# Substitutions in a minibinder against an LPP20-like protein

The starting design is a helical minibinder of 81 residues, modelled with its second and third helices against the target, a lipoprotein LPP20-like domain-containing protein from Rhodobacterales (possibly a single domain of it). All structures and outcomes here are computed, not measured, with each substitution judged by how a model rates the predicted interface.

Target sequence: MIKTCAAFTIALALGACNMNAHAPYNAAGISPAAKEVLEIETALRGTDAAVIQQTVPPIIGTGYATISAQPAHNINQKRLMAIRVARLDAMRDLTEQVHGLRLSAQTTVVDAVLQNDTTRASVDGTIRGARTVRINPVGRDTYEVVLELDRDMIARIMMAVR

Starting design: SEEDEKMAALFREAIKLLKKFLKENASPEQQKSANMVFSIVESMLDEGGVNEDIFELFQEVLYVVLDPRAAAILMKTLAGL

Co-folded model of the target and the binder:
Amino acid sequence: MIKTCAAFTIALALGACNMNAHAPYNAAGISPAAKEVLEIETALRGTDAAVIQQTVPPIIGTGYATISAQPAHNINQKRLMAIRVARLDAMRDLTEQVHGLRLSAQTTVVDAVLQNDTTRASVDGTIRGARTVRINPVGRDTYEVVLELDRDMIARIMMAVR
Amino acid sequence: SEEDEKMAALFREAIKLLKKFLKENASPEQQKSANMVFSIVESMLDEGGVNEDIFELFQEVLYVVLDPRAAAILMKTLAGL
């Protein structure tokens, strides 16, 4: 008779209610919990602190290019080319960092990008929008370009990869 | 040409005004980036007139150092000539 076993199971469920006995109880009630809940709610309402918001720092991409190595005859054209190449190098650096961002313990942004062309296009488009924050000489023959993805752009990437 | 010289003069005047503005309002790091790019633009102007490369460099530095609305206004003014 399988149904007799089911009735025995119901008795075990009633025993499970007693398993909450490791919660501390007052005699007044075994359920003074309404008071404690009100105190907790009051403390939470009285806190001006929102849930601690984790700030996502900006992602910085840095790139370099040698002026004398550029395939142009005119020095000003070499300088312009070096800025373009340094920006491309900074874009490469930025893309590597973005692709390494974690989505879970086992997945990163690159995993999402490899699986979906629309996601890849959205991520690439957002990375291309990175802002140039610095263009500097380094020594006498190198330019440094620094790009930044701010919080809003990172959030846009994280939404596109969901 | 006369249009090229007028445009080059406008770029030189803009650089002069921007250097003054940035000296008063920008960080030393922003000034370093801007002044380096302005030097390249000035050298290009000395070589002969205004071209797409000068617009590219000027736009790049304006968006580095200025509020985007101000940068857009300046670029529209320069491109409208």

On the binder's helix 2, Glu29, Lys32, Ser33, Met36 and Val37 follow a target strand from Arg134 to Pro137. Farther along, Ile40, Ser43, Met44 and Glu47 meet a target helix around Asn76, Arg79 and Leu80. From the binder's helix 3, Asp53 and Glu56 form salt bridges with target Arg84, and Glu60 pairs with target Arg87. Binder Leu57 rests against target Leu80, and binder Val64 against target Thr132.

Each variant makes one substitution in the best design so far, and the substituted residue always belongs to the binder.

1. Glu29 to Gln alters a helix 2 residue that lies against target Arg134 and forms a salt bridge with it. The prediction is essentially unchanged, so Glu29 stays. Glutamine keeps the packing without the charge, which suggests that this salt bridge adds little.

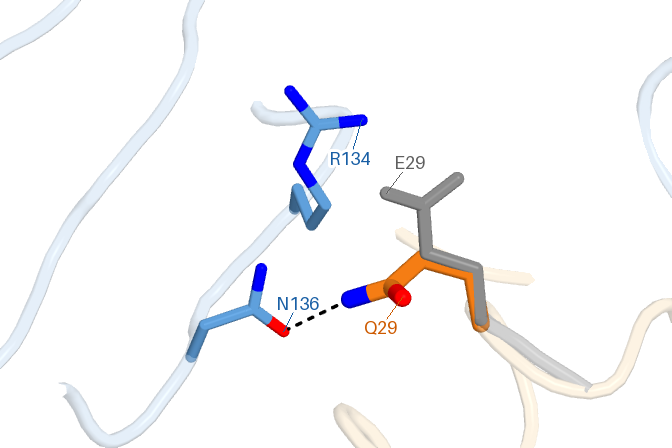
Glu29 to Gln is shown near target Arg134 and Asn136, with the old side chain gray, the new one orange and target residues blue. In every panel, a dashed line is a polar contact in that particular model; the text follows the consensus of the predictions, so the two can differ.

2. Leu66 to Asn changes a loop residue that has no consistent contact with the target. This variant is predicted to bind far better and becomes the best design so far. Asn66 settles against target Arg131 and the binder shifts: its Tyr63 now meets target Thr132 and makes a backbone hydrogen bond to Arg131, while helix 2 gives up some strand contacts. A small polar residue may let the loop sit closer to the target, though its own contact cannot be separated from the wider rearrangement.

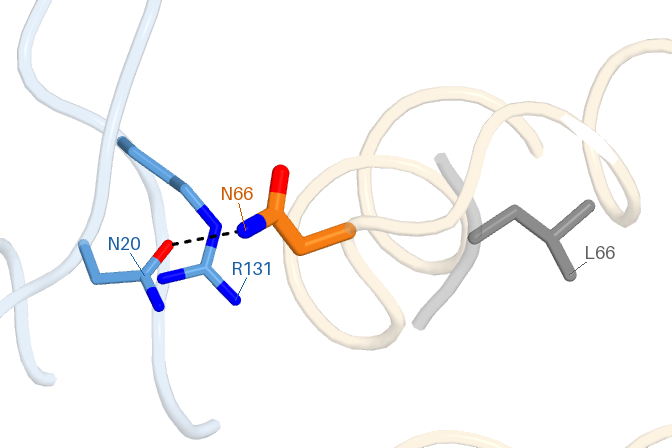
Leu66 to Asn is shown with target Asn20 and Arg131.

3. Asp53 to Thr replaces a helix 3 residue that hydrogen-bonds to target Gln77, touches Leu80 and pairs with Arg84. The variant comes out about level and is not kept. Threonine retains only the contact with target Leu80, so the aspartate's polar interactions appear dispensable in this design.

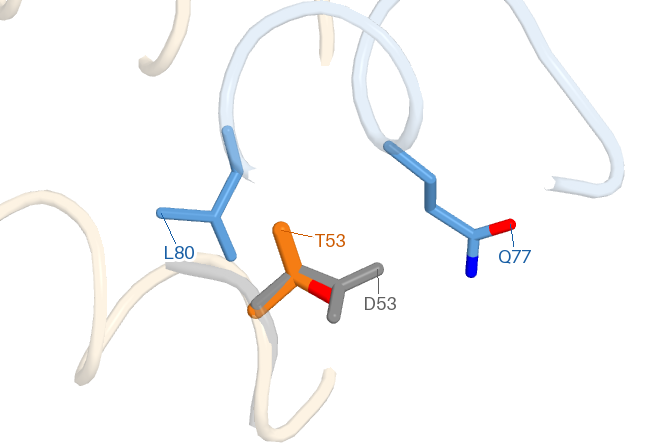
Asp53 to Thr is shown with target Gln77 and Leu80.

4. Met36 to Ile reshapes a helix 2 side chain that sits on target Ile135 and Tyr143. The substitution is expected to enhance affinity and is carried forward. Isoleucine keeps both partners and also reaches target Asn136 and Pro137, perhaps because a branched, less flexible side chain seats more firmly on the strand. Binder Glu3, Met7 and Phe55 also gain contacts near the target's N-terminus, which may contribute.

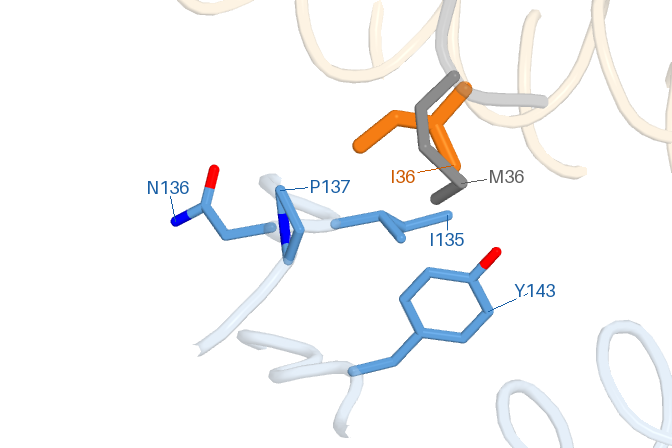
Met36 to Ile is shown among target Ile135, Asn136, Pro137 and Tyr143.

5. Ile40 to Glu puts an acid where helix 2 leans on target Arg79 and Tyr143. By the model, this variant is far less likely to bind, and Ile40 stays. The binder cannot be placed reliably, so there are no new contacts to interpret. A plausible explanation is that the site needs nonpolar packing, and a nearby arginine does not repay the cost of partly burying a charge.

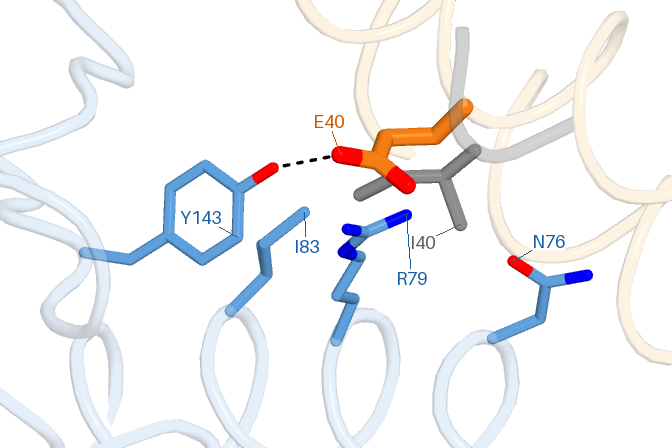
Ile40 to Glu is shown with target Asn76, Arg79, Ile83 and Tyr143.

6. Glu47 to Asp shortens a helix 2 side chain that hydrogen-bonds to target Asn76. Predicted binding hardly moves, and Glu47 remains. Aspartate makes the same hydrogen bond, so either length of acid seems to serve.

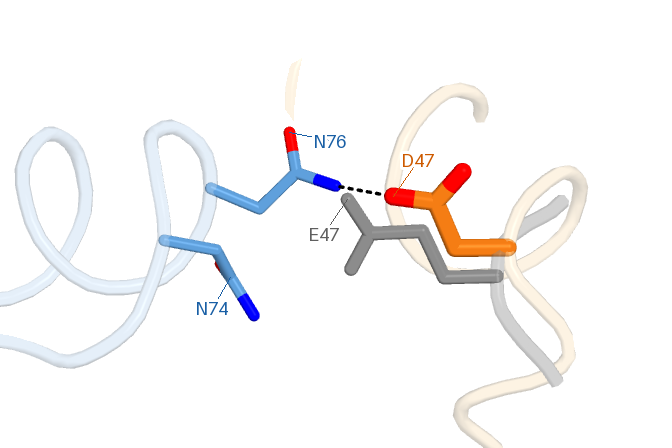
Glu47 to Asp is shown beside target Asn74 and Asn76.

7. Glu47 to Lys reverses the charge of that same partner of target Asn76. The variant comes out far behind in the prediction and is set aside. Lysine only grazes target Ile75 and Asn76, and binder Ile36 loses part of its hold on the strand. Together with the aspartate result, this suggests a need for a negative charge or hydrogen-bond acceptor, and the lysine side chain offers neither.

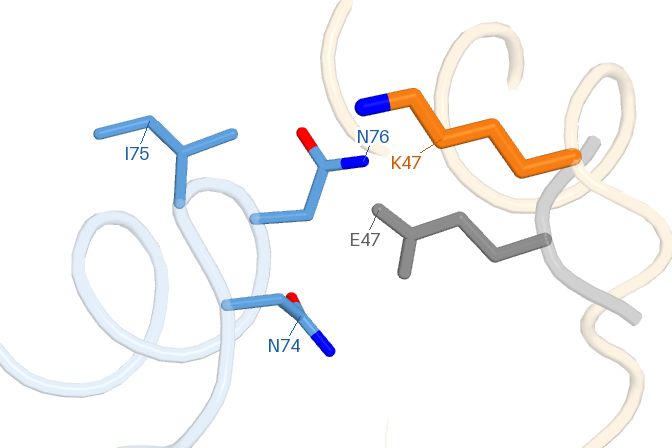
Glu47 to Lys is shown with target Asn74, Ile75 and Asn76.

8. Glu56 to Gln neutralizes a helix 3 residue that forms a salt bridge with target Arg84. This is expected to reduce affinity, so Glu56 stays. Glutamine still hydrogen-bonds to the arginine, while binder Ser39 and Met44 lose contacts with the target helix. Because glutamine and glutamate are nearly the same shape, the missing charge is the likely cause.

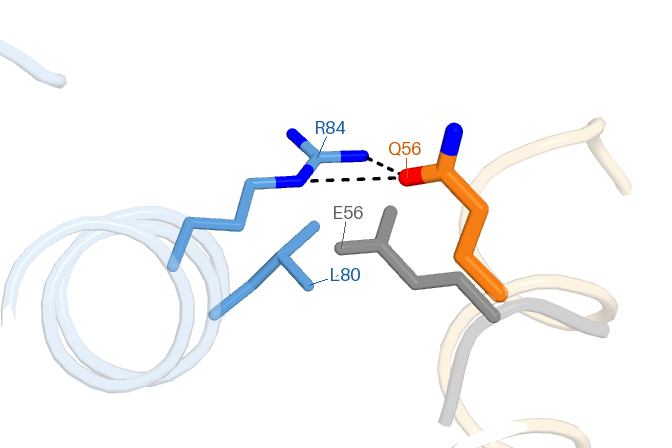
Glu56 to Gln is shown with target Leu80 and Arg84.

9. Asp53 to Leu puts a larger, hydrophobic side chain in place of the acid that engages target Gln77, Leu80 and Arg84. The variant is predicted to bind far worse and is dropped. Leucine touches target Gln77 and Leu80 without the hydrogen bond or salt bridge, and binder Ile36 loses strand contacts. Threonine gave up the same polar interactions at no clear cost, albeit in an earlier design, so bulk or hydrophobicity is the likelier problem.

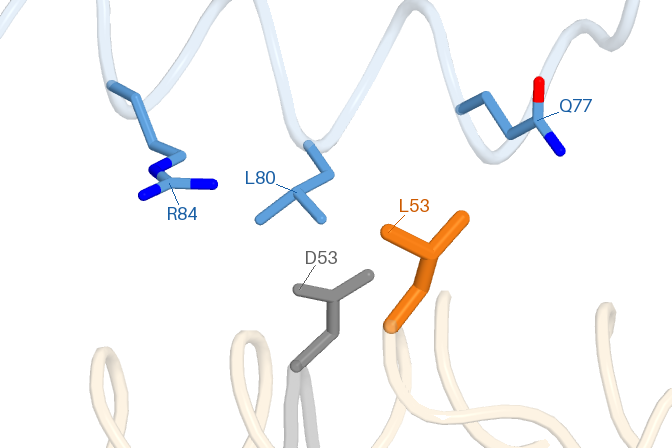
Asp53 to Leu is shown with target Gln77, Leu80 and Arg84.

10. Tyr63 to Arg exchanges a helix 3 residue that lies along target Arg131 and Thr132, with a backbone hydrogen bond to Arg131. The model finds the variant about as likely to bind, and Tyr63 remains. The pose shifts, and the new arginine sits near the like charge of target Arg87. Contacts gained elsewhere, including a hydrogen bond from binder Lys32 to target Asn136, may offset the repulsion and lost packing.

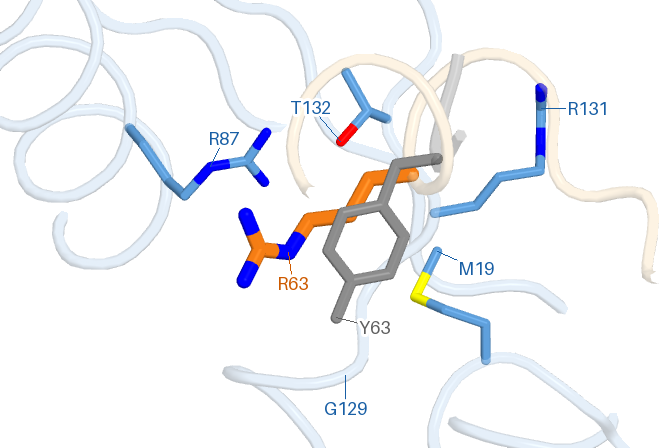
Tyr63 to Arg is shown with target Met19, Arg87, Gly129, Arg131 and Thr132.

11. Asp4 to Arg reverses a charge on helix 1, at a position that just brushes target Met1. Expected affinity is much the same, and the substitution is not kept. Arginine finds no lasting partner, as would be expected at the fringe of the interface.

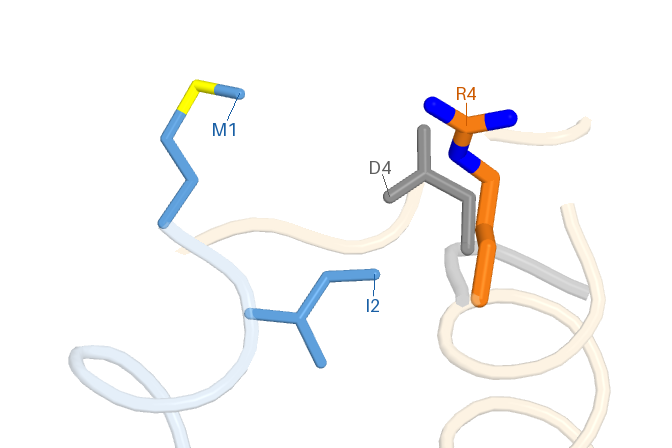
Asp4 to Arg is shown with target Met1 and Ile2.

12. Asp53 to Ile places a beta-branched hydrophobic residue where the aspartate meets target Gln77, Leu80 and Arg84. In the prediction it falls far behind, so Asp53 stays. Isoleucine only makes packing contacts with target Gln77 and Leu80, the pose shifts, and binder Ile36 parts from target Ile135. Threonine is also beta-branched, so branching alone is an unlikely cause. As with leucine, a large nonpolar group seems to fit poorly here.

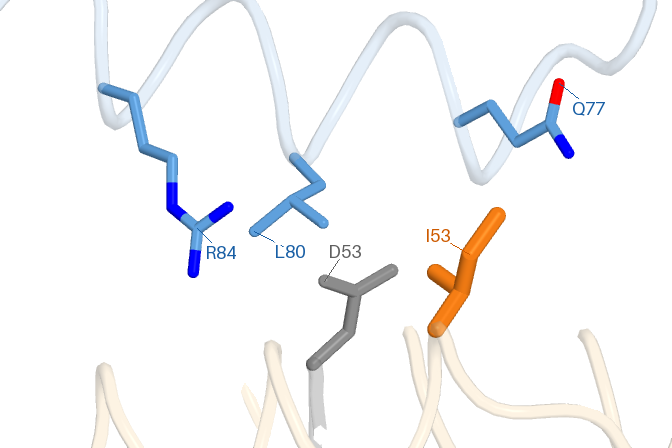
Asp53 to Ile is shown with target Gln77, Leu80 and Arg84.

13. Asp4 to Lys puts a flexible positive side chain at the helix 1 position that skims target Met1. The prediction shows no real difference, and Asp4 remains. Lysine makes no stable contact. Binder Glu3, Phe55 and Met75 lose contacts near the target's N-terminus, which hints that these carry little weight.

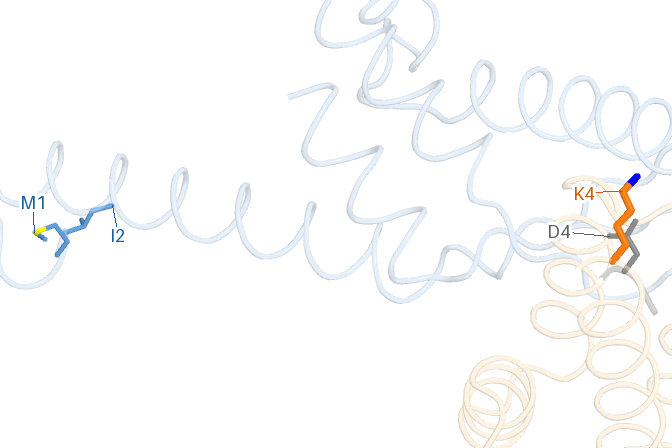
Asp4 to Lys is shown with target Met1 and Ile2.

14. Leu57 to Gly removes a helix 3 side chain that rests on target Leu80. The variant is predicted to bind better and becomes the best design so far. Glycine scarcely reaches Leu80, but the binder resettles: its Ile40, Met44 and Glu56 gain packing against target Asn76, Gln77 and Arg84, respectively, while some other contacts lapse. Glycine usually destabilizes a helix, so the gain probably comes from the room it leaves for neighbors to approach the target.

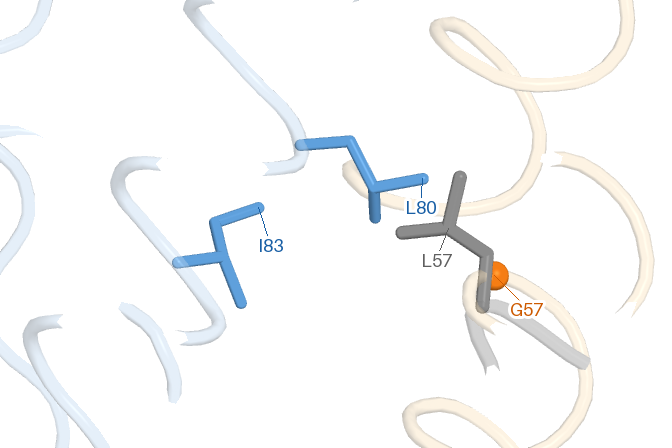
Leu57 to Gly is shown with target Leu80 and Ile83.

15. Glu60 to Arg reverses the charge of a helix 3 residue that now lies against target Ile83 and Arg84, forming a salt bridge with the latter. The substitution is expected to reduce affinity sharply and is not kept. Arginine still touches target Ile83, but it loses the salt bridge and comes close to target Arg87. Hydrogen bonds from binder Gln59 and Tyr63 also disappear. Repulsion within this basic patch is the likely reason.

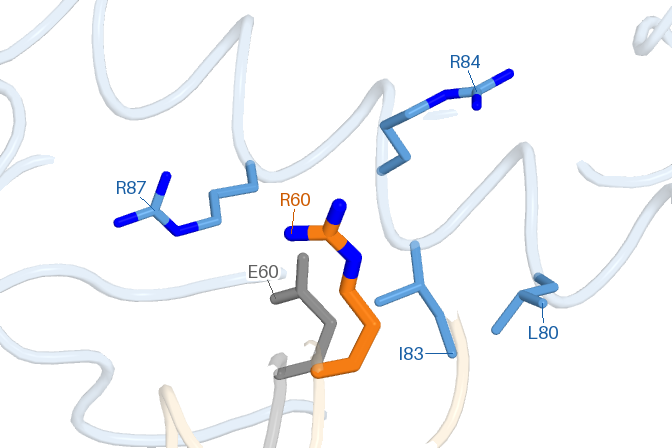
Glu60 to Arg is shown with target Leu80, Ile83, Arg84 and Arg87.

16. Asp4 to Val makes the helix 1 residue in glancing contact with target Met1 hydrophobic. The two designs come out about even in the prediction, and Asp4 stays. The pose shifts, but valine, like arginine and lysine, forms no persistent contact. Side-chain chemistry seems to matter little here.

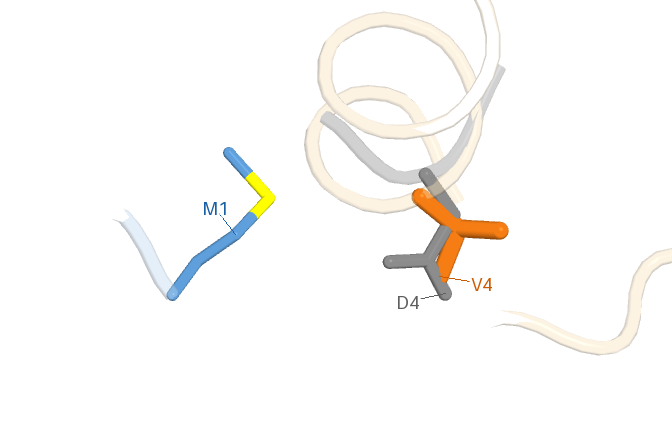
Asp4 to Val is shown with target Met1.

17. Asn51 to Asp adds a negative charge at a loop position with no regular target partner. Predicted binding is about the same, so Asn51 remains. Aspartate also stays clear of the target, suggesting that extra negative charge does little without a partner in reach.

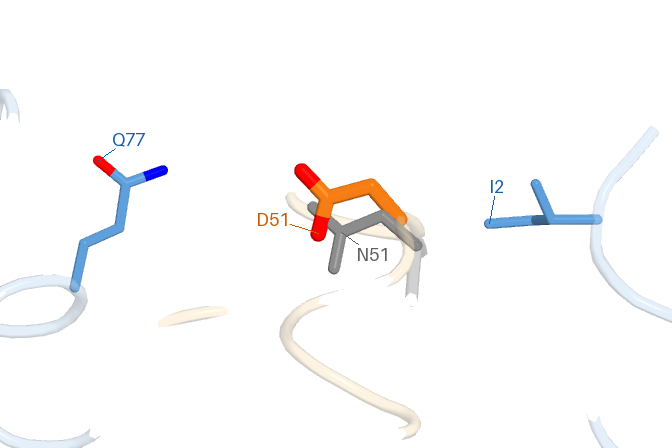
Asn51 to Asp is shown with target Ile2 and Gln77.

The best design overall is variant 14, which combines Leu66 to Asn, Met36 to Ile and Leu57 to Gly. It is predicted to bind far better than the starting design, and its interface is modelled with confidence.

Final design: SEEDEKMAALFREAIKLLKKFLKENASPEQQKSANIVFSIVESMLDEGGVNEDIFEGFQEVLYVVNDPRAAAILMKTLAGL

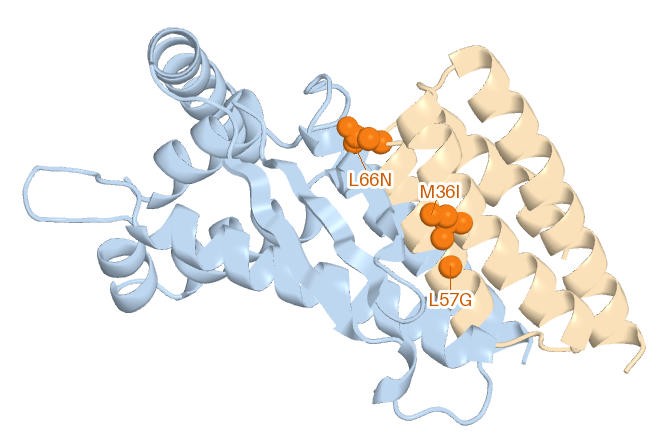
The final complex is shown with the target pale blue, the binder pale orange and the side chains that differ from the start as orange spheres.

The predictions favor a binder that spans the target's strand around Arg131 to Ile135 and its helix around Asn76 to Arg87. On binder helix 2, they favor nonpolar side chains at positions 36 and 40: isoleucine over methionine against target Ile135 and Tyr143, and isoleucine over glutamate against target Arg79. Binder Ser33 and Met44 also sit in this interface but were not varied. Position 47 is best served by an acid of either length, facing target Asn76.

On binder helix 3, the predictions favor glutamates at 56 and 60, facing target Arg84. Position 53 suits a small polar residue, position 57 does better with glycine than leucine opposite target Leu80, and loop position 66 does far better with asparagine than leucine beside target Arg131. Binder positions 4, 29, 51 and 63 tolerate the substitutions tried. By the model, the binder should avoid glutamate at 40, positive charge at 47 or 60, a bulky hydrophobic residue at 53 and loss of the charge at 56.